Q: The target is isoprenylcysteine carboxyl methyltransferase, with this sequence: MKARAFTPLLVGALVTQRLLELRHARQNERLARQAGATEHGRGHYPAIVLLHAAWLAGLLLEGRQSSQPINKPALATALALQVLRYKVMNDLGVYWNTRILIWPGAKRVEKGTYRFIRHPNYWVVMAELYVVPQIVQAHKTSLVGGTLNLLLLHFIRIPAEEKALRNYDQQA

The starting binder is this nanobody: EVQLVESGGGLVQTGDSLRLSCAASGSDISDYMMAWFRQAPGKQRELVARVARGYPPGYADFAKVRFTISRDTAKQTVYLQMSSLRPEDTAVYYCAVVTDDEIYWGQGTQVTVSS

Here is the predicted structure of the unmutated complex.
């Protein structure tokens, strides 16, 4: 199958997945707040949303222009990342969310993939941003979108989450 | 509007099992997240487990091995299977449904685990 023919299917599936996950995350947030969790670092959240929306737009526009076949190794890798995403959600349990939430007692999940990587959900998303566009030969979207997300994650998001945890520990 | 009725609580011994049920009426809850909370006297309400269609169930650390949340969409009912109960599990257990606009709560069911 040519990349241009697959691109609308891929983008449609991703948009559907992202909307369902956003609804799921919103419901998790509302439950978390009922258990006393508080949100932190929300000032940079719109930038994350915009980056991912721009990434999806770039994926659609660039992938539709390719007459090359789909990259089957990239597809296989992306499917493996979907399995890993599900496992990370399972390991994080009630703590999984798209926002920075600090729960009473500041508990962290210490099982599965989270035990070995401090922020496994961020790194899975990072890998997806690089790998998924390569399915449809969208190399510019992969490089630009992935690199910008890496910078945002490293310089802004992770430091904000770590700061929120330190501040909570000082109050406990 | 959604109305929730919990059942299955009671007095049990350490090590026993209980199954809590939460029956929903008033509207179809199949696409909403369902959850169990618990609150011991003088303590903050804590999330026990949650379940939503298409996602893995989420458990608090204390519940992960001993409790199982499940749902029967045909009956509009969510369950919490509790095993190996301990005195520290003594609490009022509440069912919740998270709609797009509101969270609906049941009245709660008392679970008391004696030594």

A: All the structures and outcomes discussed here are computed, not measured in an experiment.

Q: Numbering straight along each chain, the first candidate carries V98A in the binder's CDR3. What happens?

A: Predicted affinity is about the same, so the starting design remains the template, the best design so far. Valine packs against target Q27, R30 and L31, and its backbone hydrogen-bonds to Q27. Alanine keeps only the Q27 and L31 packing. New contacts may compensate: binder M33 and D100 hydrogen-bond to target Q27, and binder I103 reaches target L31.

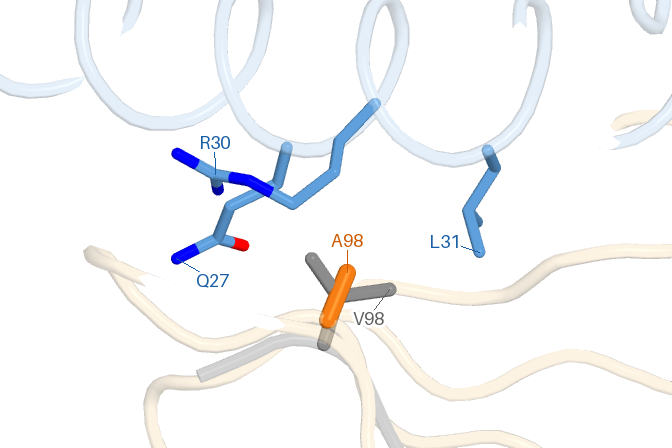
V98A beside target Q27, R30 and L31, with the old side chain gray, the new one orange and target residues blue. Dashes in these pictures mark polar contacts in a single prediction; only those that persist from model to model count as bonds in the text.

Q: What about A35I in CDR1?

A: Predicted affinity is much lower. The binder's alanine rests against target L31, and with isoleucine no reliable binding pose emerges. The likely reason is too little room for a larger, branched side chain.

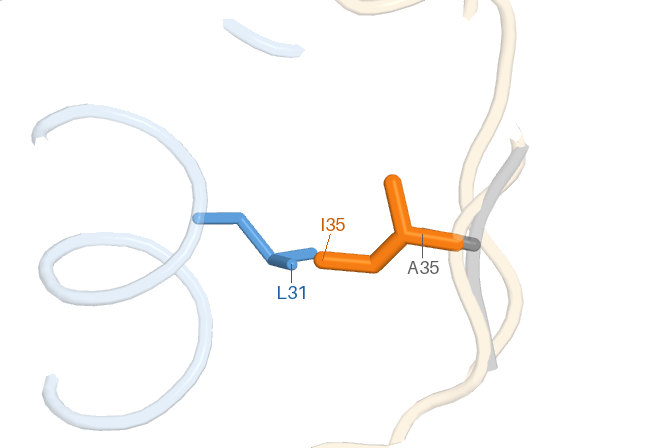
A35I laid onto the template's pose, near target L31.

Q: How do A35F, R50L and D100E fare together?

A: They give far lower predicted affinity, and the binder cannot be placed with confidence. In the template, binder A35 touches target L31, binder R50 hydrogen-bonds to target N28 and the G93 backbone, and binder D100 forms a salt bridge with target R23. Crowding at 35 and lost polar bonds at 50 are plausible causes, but this candidate cannot separate them.

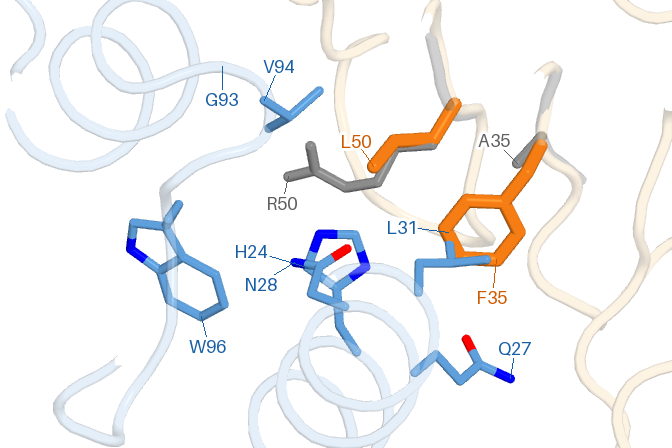
R50L and A35F laid onto the template's pose, around target N28, L31, G93 and V94.

Q: And R50K alone, in CDR2?

A: There is little change in predicted affinity, and the template stays. Lysine, also long and positively charged, keeps the hydrogen bond to target N28 and the packing against N28, L31 and V94. The bond to the target's G93 backbone disappears, which suggests it is dispensable.

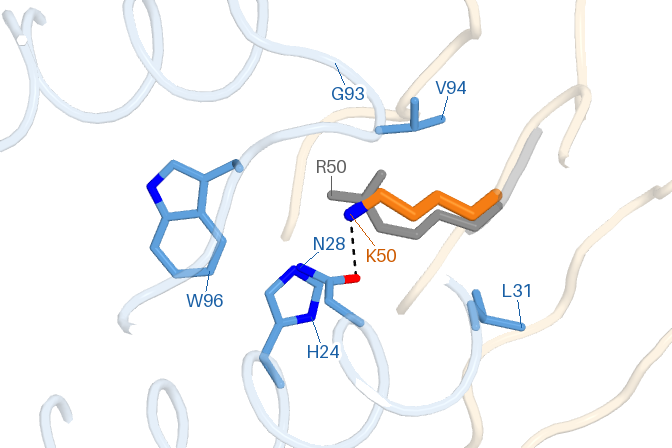
R50K near target N28, L31, G93 and V94.

Q: What does D31Y do in CDR1?

A: It leaves predicted affinity essentially unchanged and is not kept. Aspartate and tyrosine both only graze target R23, so the ring finds little to pack against.

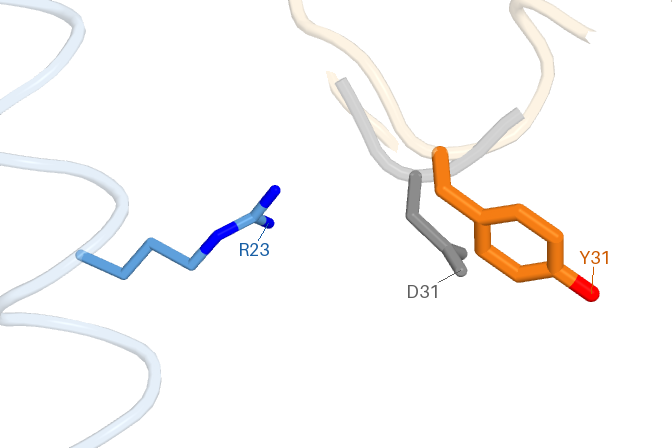
D31Y beside target R23.

Q: The next candidate combines D31S with G54F and G58W in CDR2. How does it do?

A: Predicted affinity is higher, and it becomes the template. Binder G58 hardly reaches target G93 and V94, whereas tryptophan lays its broad ring against V94 and Y95. Binder residue 31 still just brushes target R23, and residue 54 goes from a faint touch on target Y86 to no stable contact. Binder R50 loses its N28 packing and G93 hydrogen bond, and binder Y55 its bond to the target's L20 backbone. Burying nonpolar surface under tryptophan could explain the gain, but none of the three mutations is isolated.

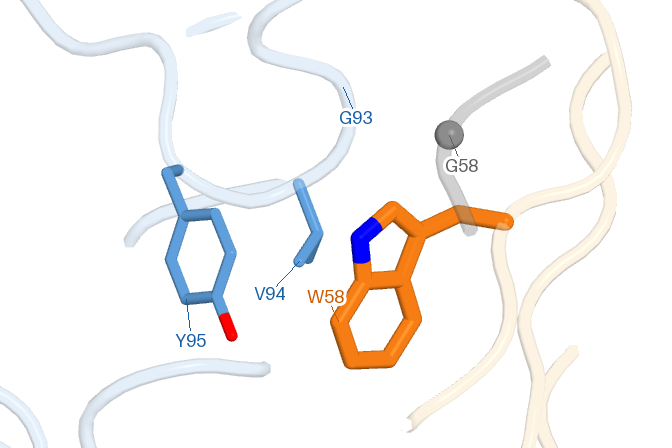
G58W with target G93, V94 and Y95.

Q: On that template, what comes of R50F?

A: Much lower predicted affinity, with no dependable pose. The arginine here packs against target L31. A rigid, nonpolar ring presumably fits poorly where a flexible chain with a charged tip sits.

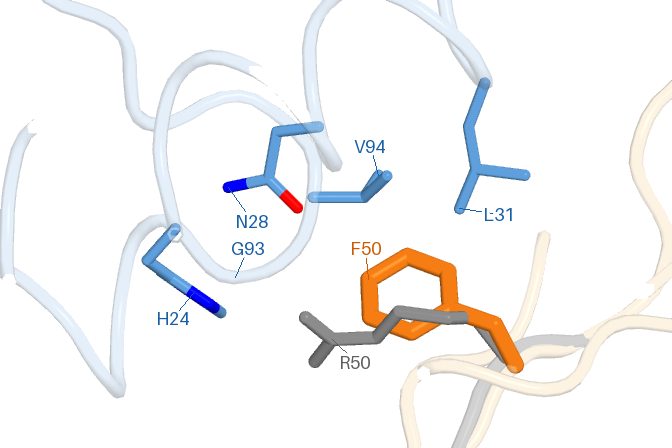
R50F laid onto the template's pose, near target N28, L31 and V94.

Q: What about S31R, A35L and Y55F together?

A: Predicted affinity is far lower, and no convincing complex forms. In the template, binder S31 skims target R23, binder A35 meets target L31, and binder Y55 lies against target H24 and M89. Enlarging position 35 is again a suspect, though placing arginine near another arginine or removing the tyrosine hydroxyl could contribute.

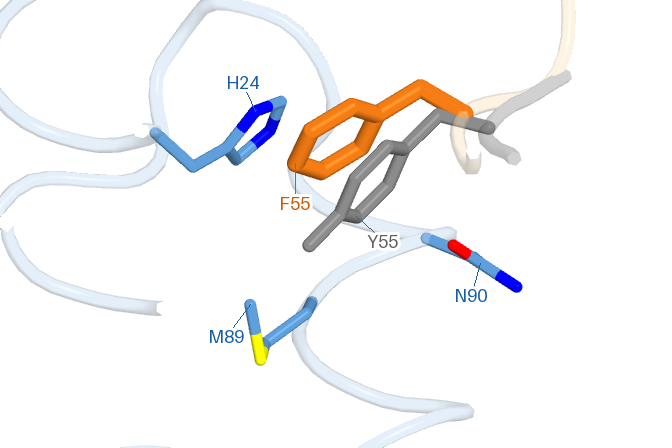
Y55F laid onto the template's pose, near target H24, M89 and N90.

Q: What happens with R50L by itself?

A: This candidate also has much lower predicted affinity. Leucine contacts target V94 in place of L31. Binder A35 loses its contact with target L31 too, and binder F37 comes away from target A35. With lysine tolerated earlier, but neither leucine nor phenylalanine, position 50 seems to need length and a positive tip.

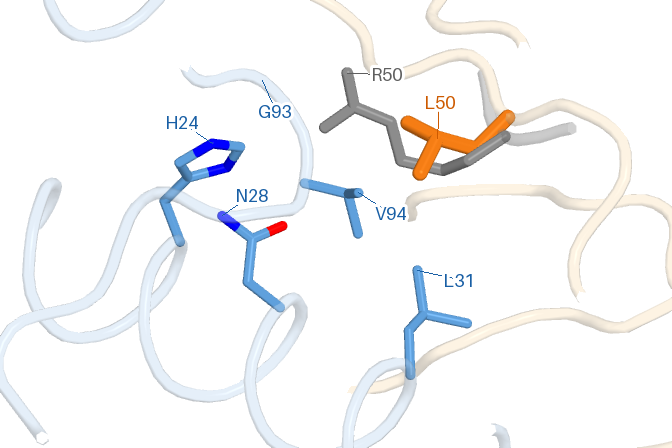
R50L among target N28, L31, G93 and V94.

Q: And P56T in CDR2?

A: Predicted affinity is higher, so the mutation joins the template. Proline simply packs against target N90, while threonine hydrogen-bonds to it through both backbone and side chain. Proline has no backbone NH to donate, so replacing it probably gives the asparagine's amide a better partner.

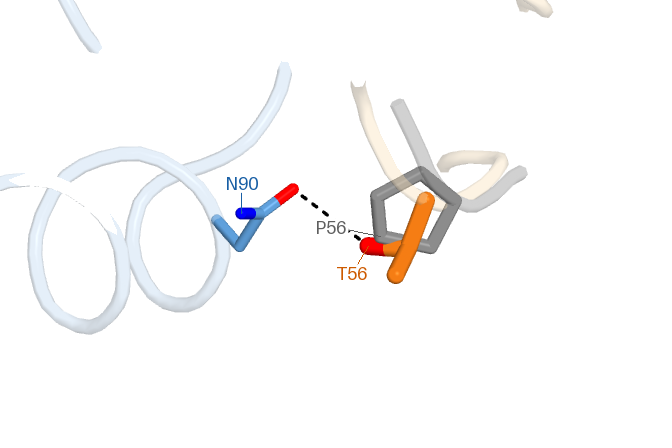
P56T beside target N90.

Q: Does D100E alone, in CDR3, make a difference?

A: Predicted affinity holds about level, and aspartate stays. Both acids form the salt bridge with target R23 and a backbone hydrogen bond to target R30. The longer glutamate adds packing against R23, perhaps offset by lost contacts from binder A35, R50 and W58 to target L31, N28 and G93, respectively.

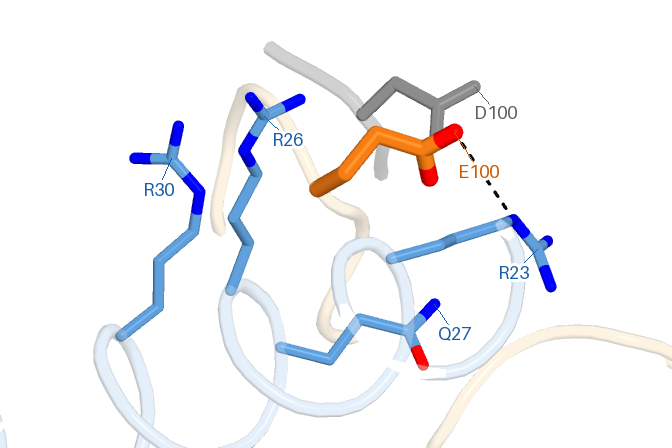
D100E with target R23, R26, Q27 and R30.

Q: What does T56A do?

A: Predicted affinity hardly moves, so the template keeps threonine. Alanine gives up the side-chain hydrogen bond to target N90, but packs against it and retains the backbone bond. The earlier gain therefore probably owes more to the backbone than to threonine's hydroxyl.

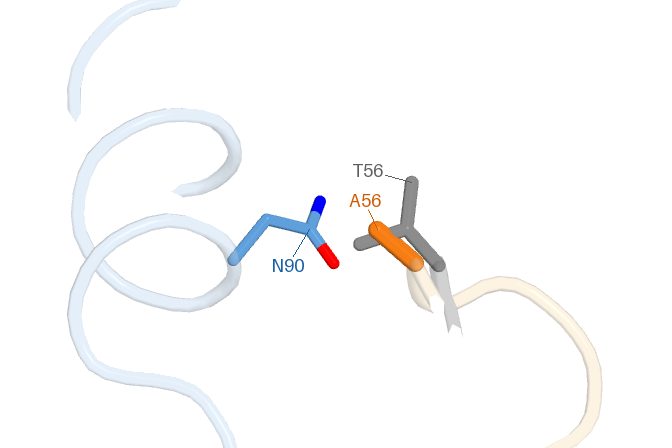
T56A beside target N90.

Q: How about M33Y in CDR1?

A: It gives similar predicted affinity and is not carried forward. Methionine lies across target Q27, N28 and L31. Tyrosine instead packs against H24 and Q27 and hydrogen-bonds to H24. Binder R45 gains a bond to the target's Q34 backbone, while binder S31 loses one to target R23 and binder A35 leaves target L31. It looks like an even trade.

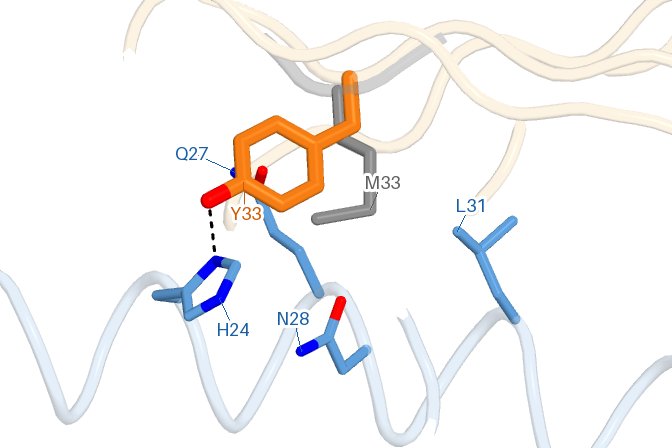
M33Y with target H24, Q27, N28 and L31.

Q: And Y55S in CDR2?

A: Predicted affinity is much lower. The tyrosine packs against target H24, Y86 and M89, while serine scarcely reaches H24 and N90. Neighboring binder T56 also loses a hydrogen bond to target N90. The ring apparently fills a space that a small polar side chain cannot.

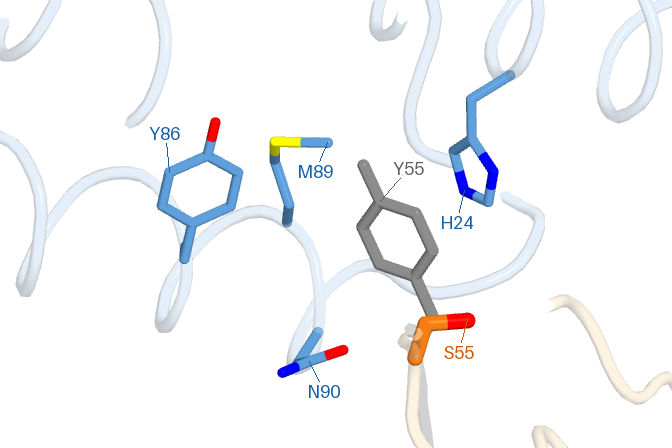
Y55S among target H24, Y86, M89 and N90.

Q: What is the effect of Y32F in CDR1?

A: Predicted affinity is about the same, and the template stands. Tyrosine lightly touches target R23 and Q27, and phenylalanine only R23, so the hydroxyl seems to add little.

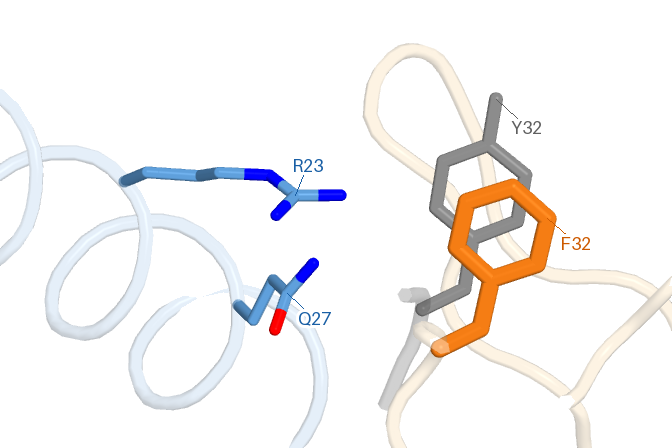
Y32F near target R23 and Q27.

Q: And Y32H at the same position?

A: Again predicted affinity shows no real change, and tyrosine stays. Histidine makes the same glancing contacts with target R23 and Q27. Binder S31 loses its hydrogen bond to R23 at no evident cost.

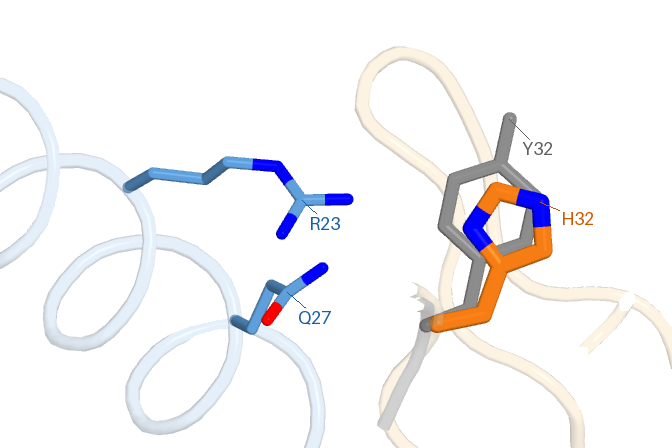
Y32H near target R23 and Q27.

Q: What does V98A do on the current template?

A: Here predicted affinity is higher, and the mutation is kept. As before, alanine retains packing against target Q27 and L31, gives up valine's R30 contact and backbone bond to Q27, and binder M33 gains a backbone bond to Q27. This time M33 also packs against target H24, and binder R50 against target G93. The smaller residue may let the altered binder settle differently, though the contacts do not fully explain why the two outcomes differ.

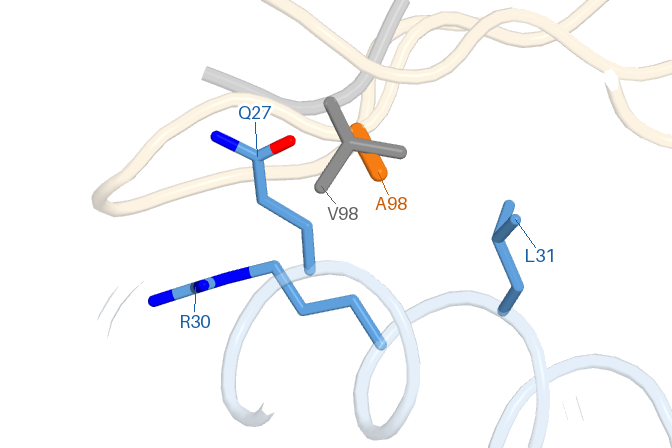
V98A beside target Q27, R30 and L31.

Q: Which design is best overall?

A: The one with D31S, G54F, P56T, G58W and V98A. Its predicted affinity is much higher than the starting design's, and its interface is modelled with confidence. Its sequence is: EVQLVESGGGLVQTGDSLRLSCAASGSDISSYMMAWFRQAPGKQRELVARVARFYTPWYADFAKVRFTISRDTAKQTVYLQMSSLRPEDTAVYYCAVATDDEIYWGQGTQVTVSS

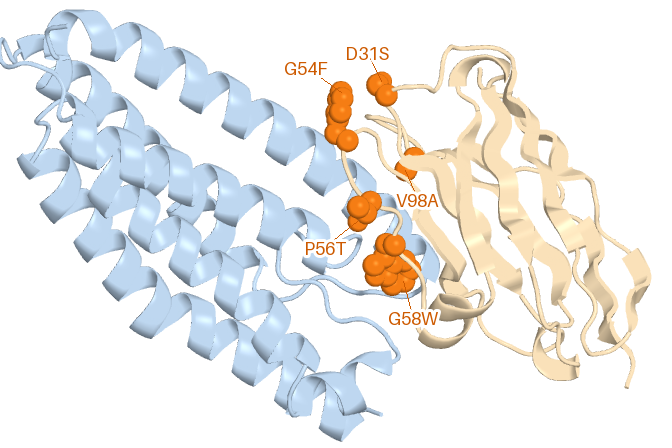
The whole final complex, with the target pale blue, the binder pale orange and side chains that differ from the start as orange spheres.

Q: So what does this target want from a binder?

A: The predictions favor covering two patches. On the target helix from R23 to A35, binder M33, A35, F37, R50 and A98 gather around target L31. Alanine suits position 35 and, with the altered CDR2, position 98, while position 50 prefers a long, positive side chain. An acid at binder 100 pairs with target R23, and the CDR3 backbone hydrogen-bonds to target R30.

On the target stretch from Y86 to Y95, they favor tyrosine at binder 55 and a residue at 56 whose backbone can bond to target N90, such as threonine or alanine. Tryptophan at 58 covers target G93, V94 and Y95, though its benefit appears only alongside two other mutations.

Binder positions 31 to 33 tolerate the single mutations tried. The predictions argue against bulk at 35, a nonpolar residue at 50 and a small side chain at 55.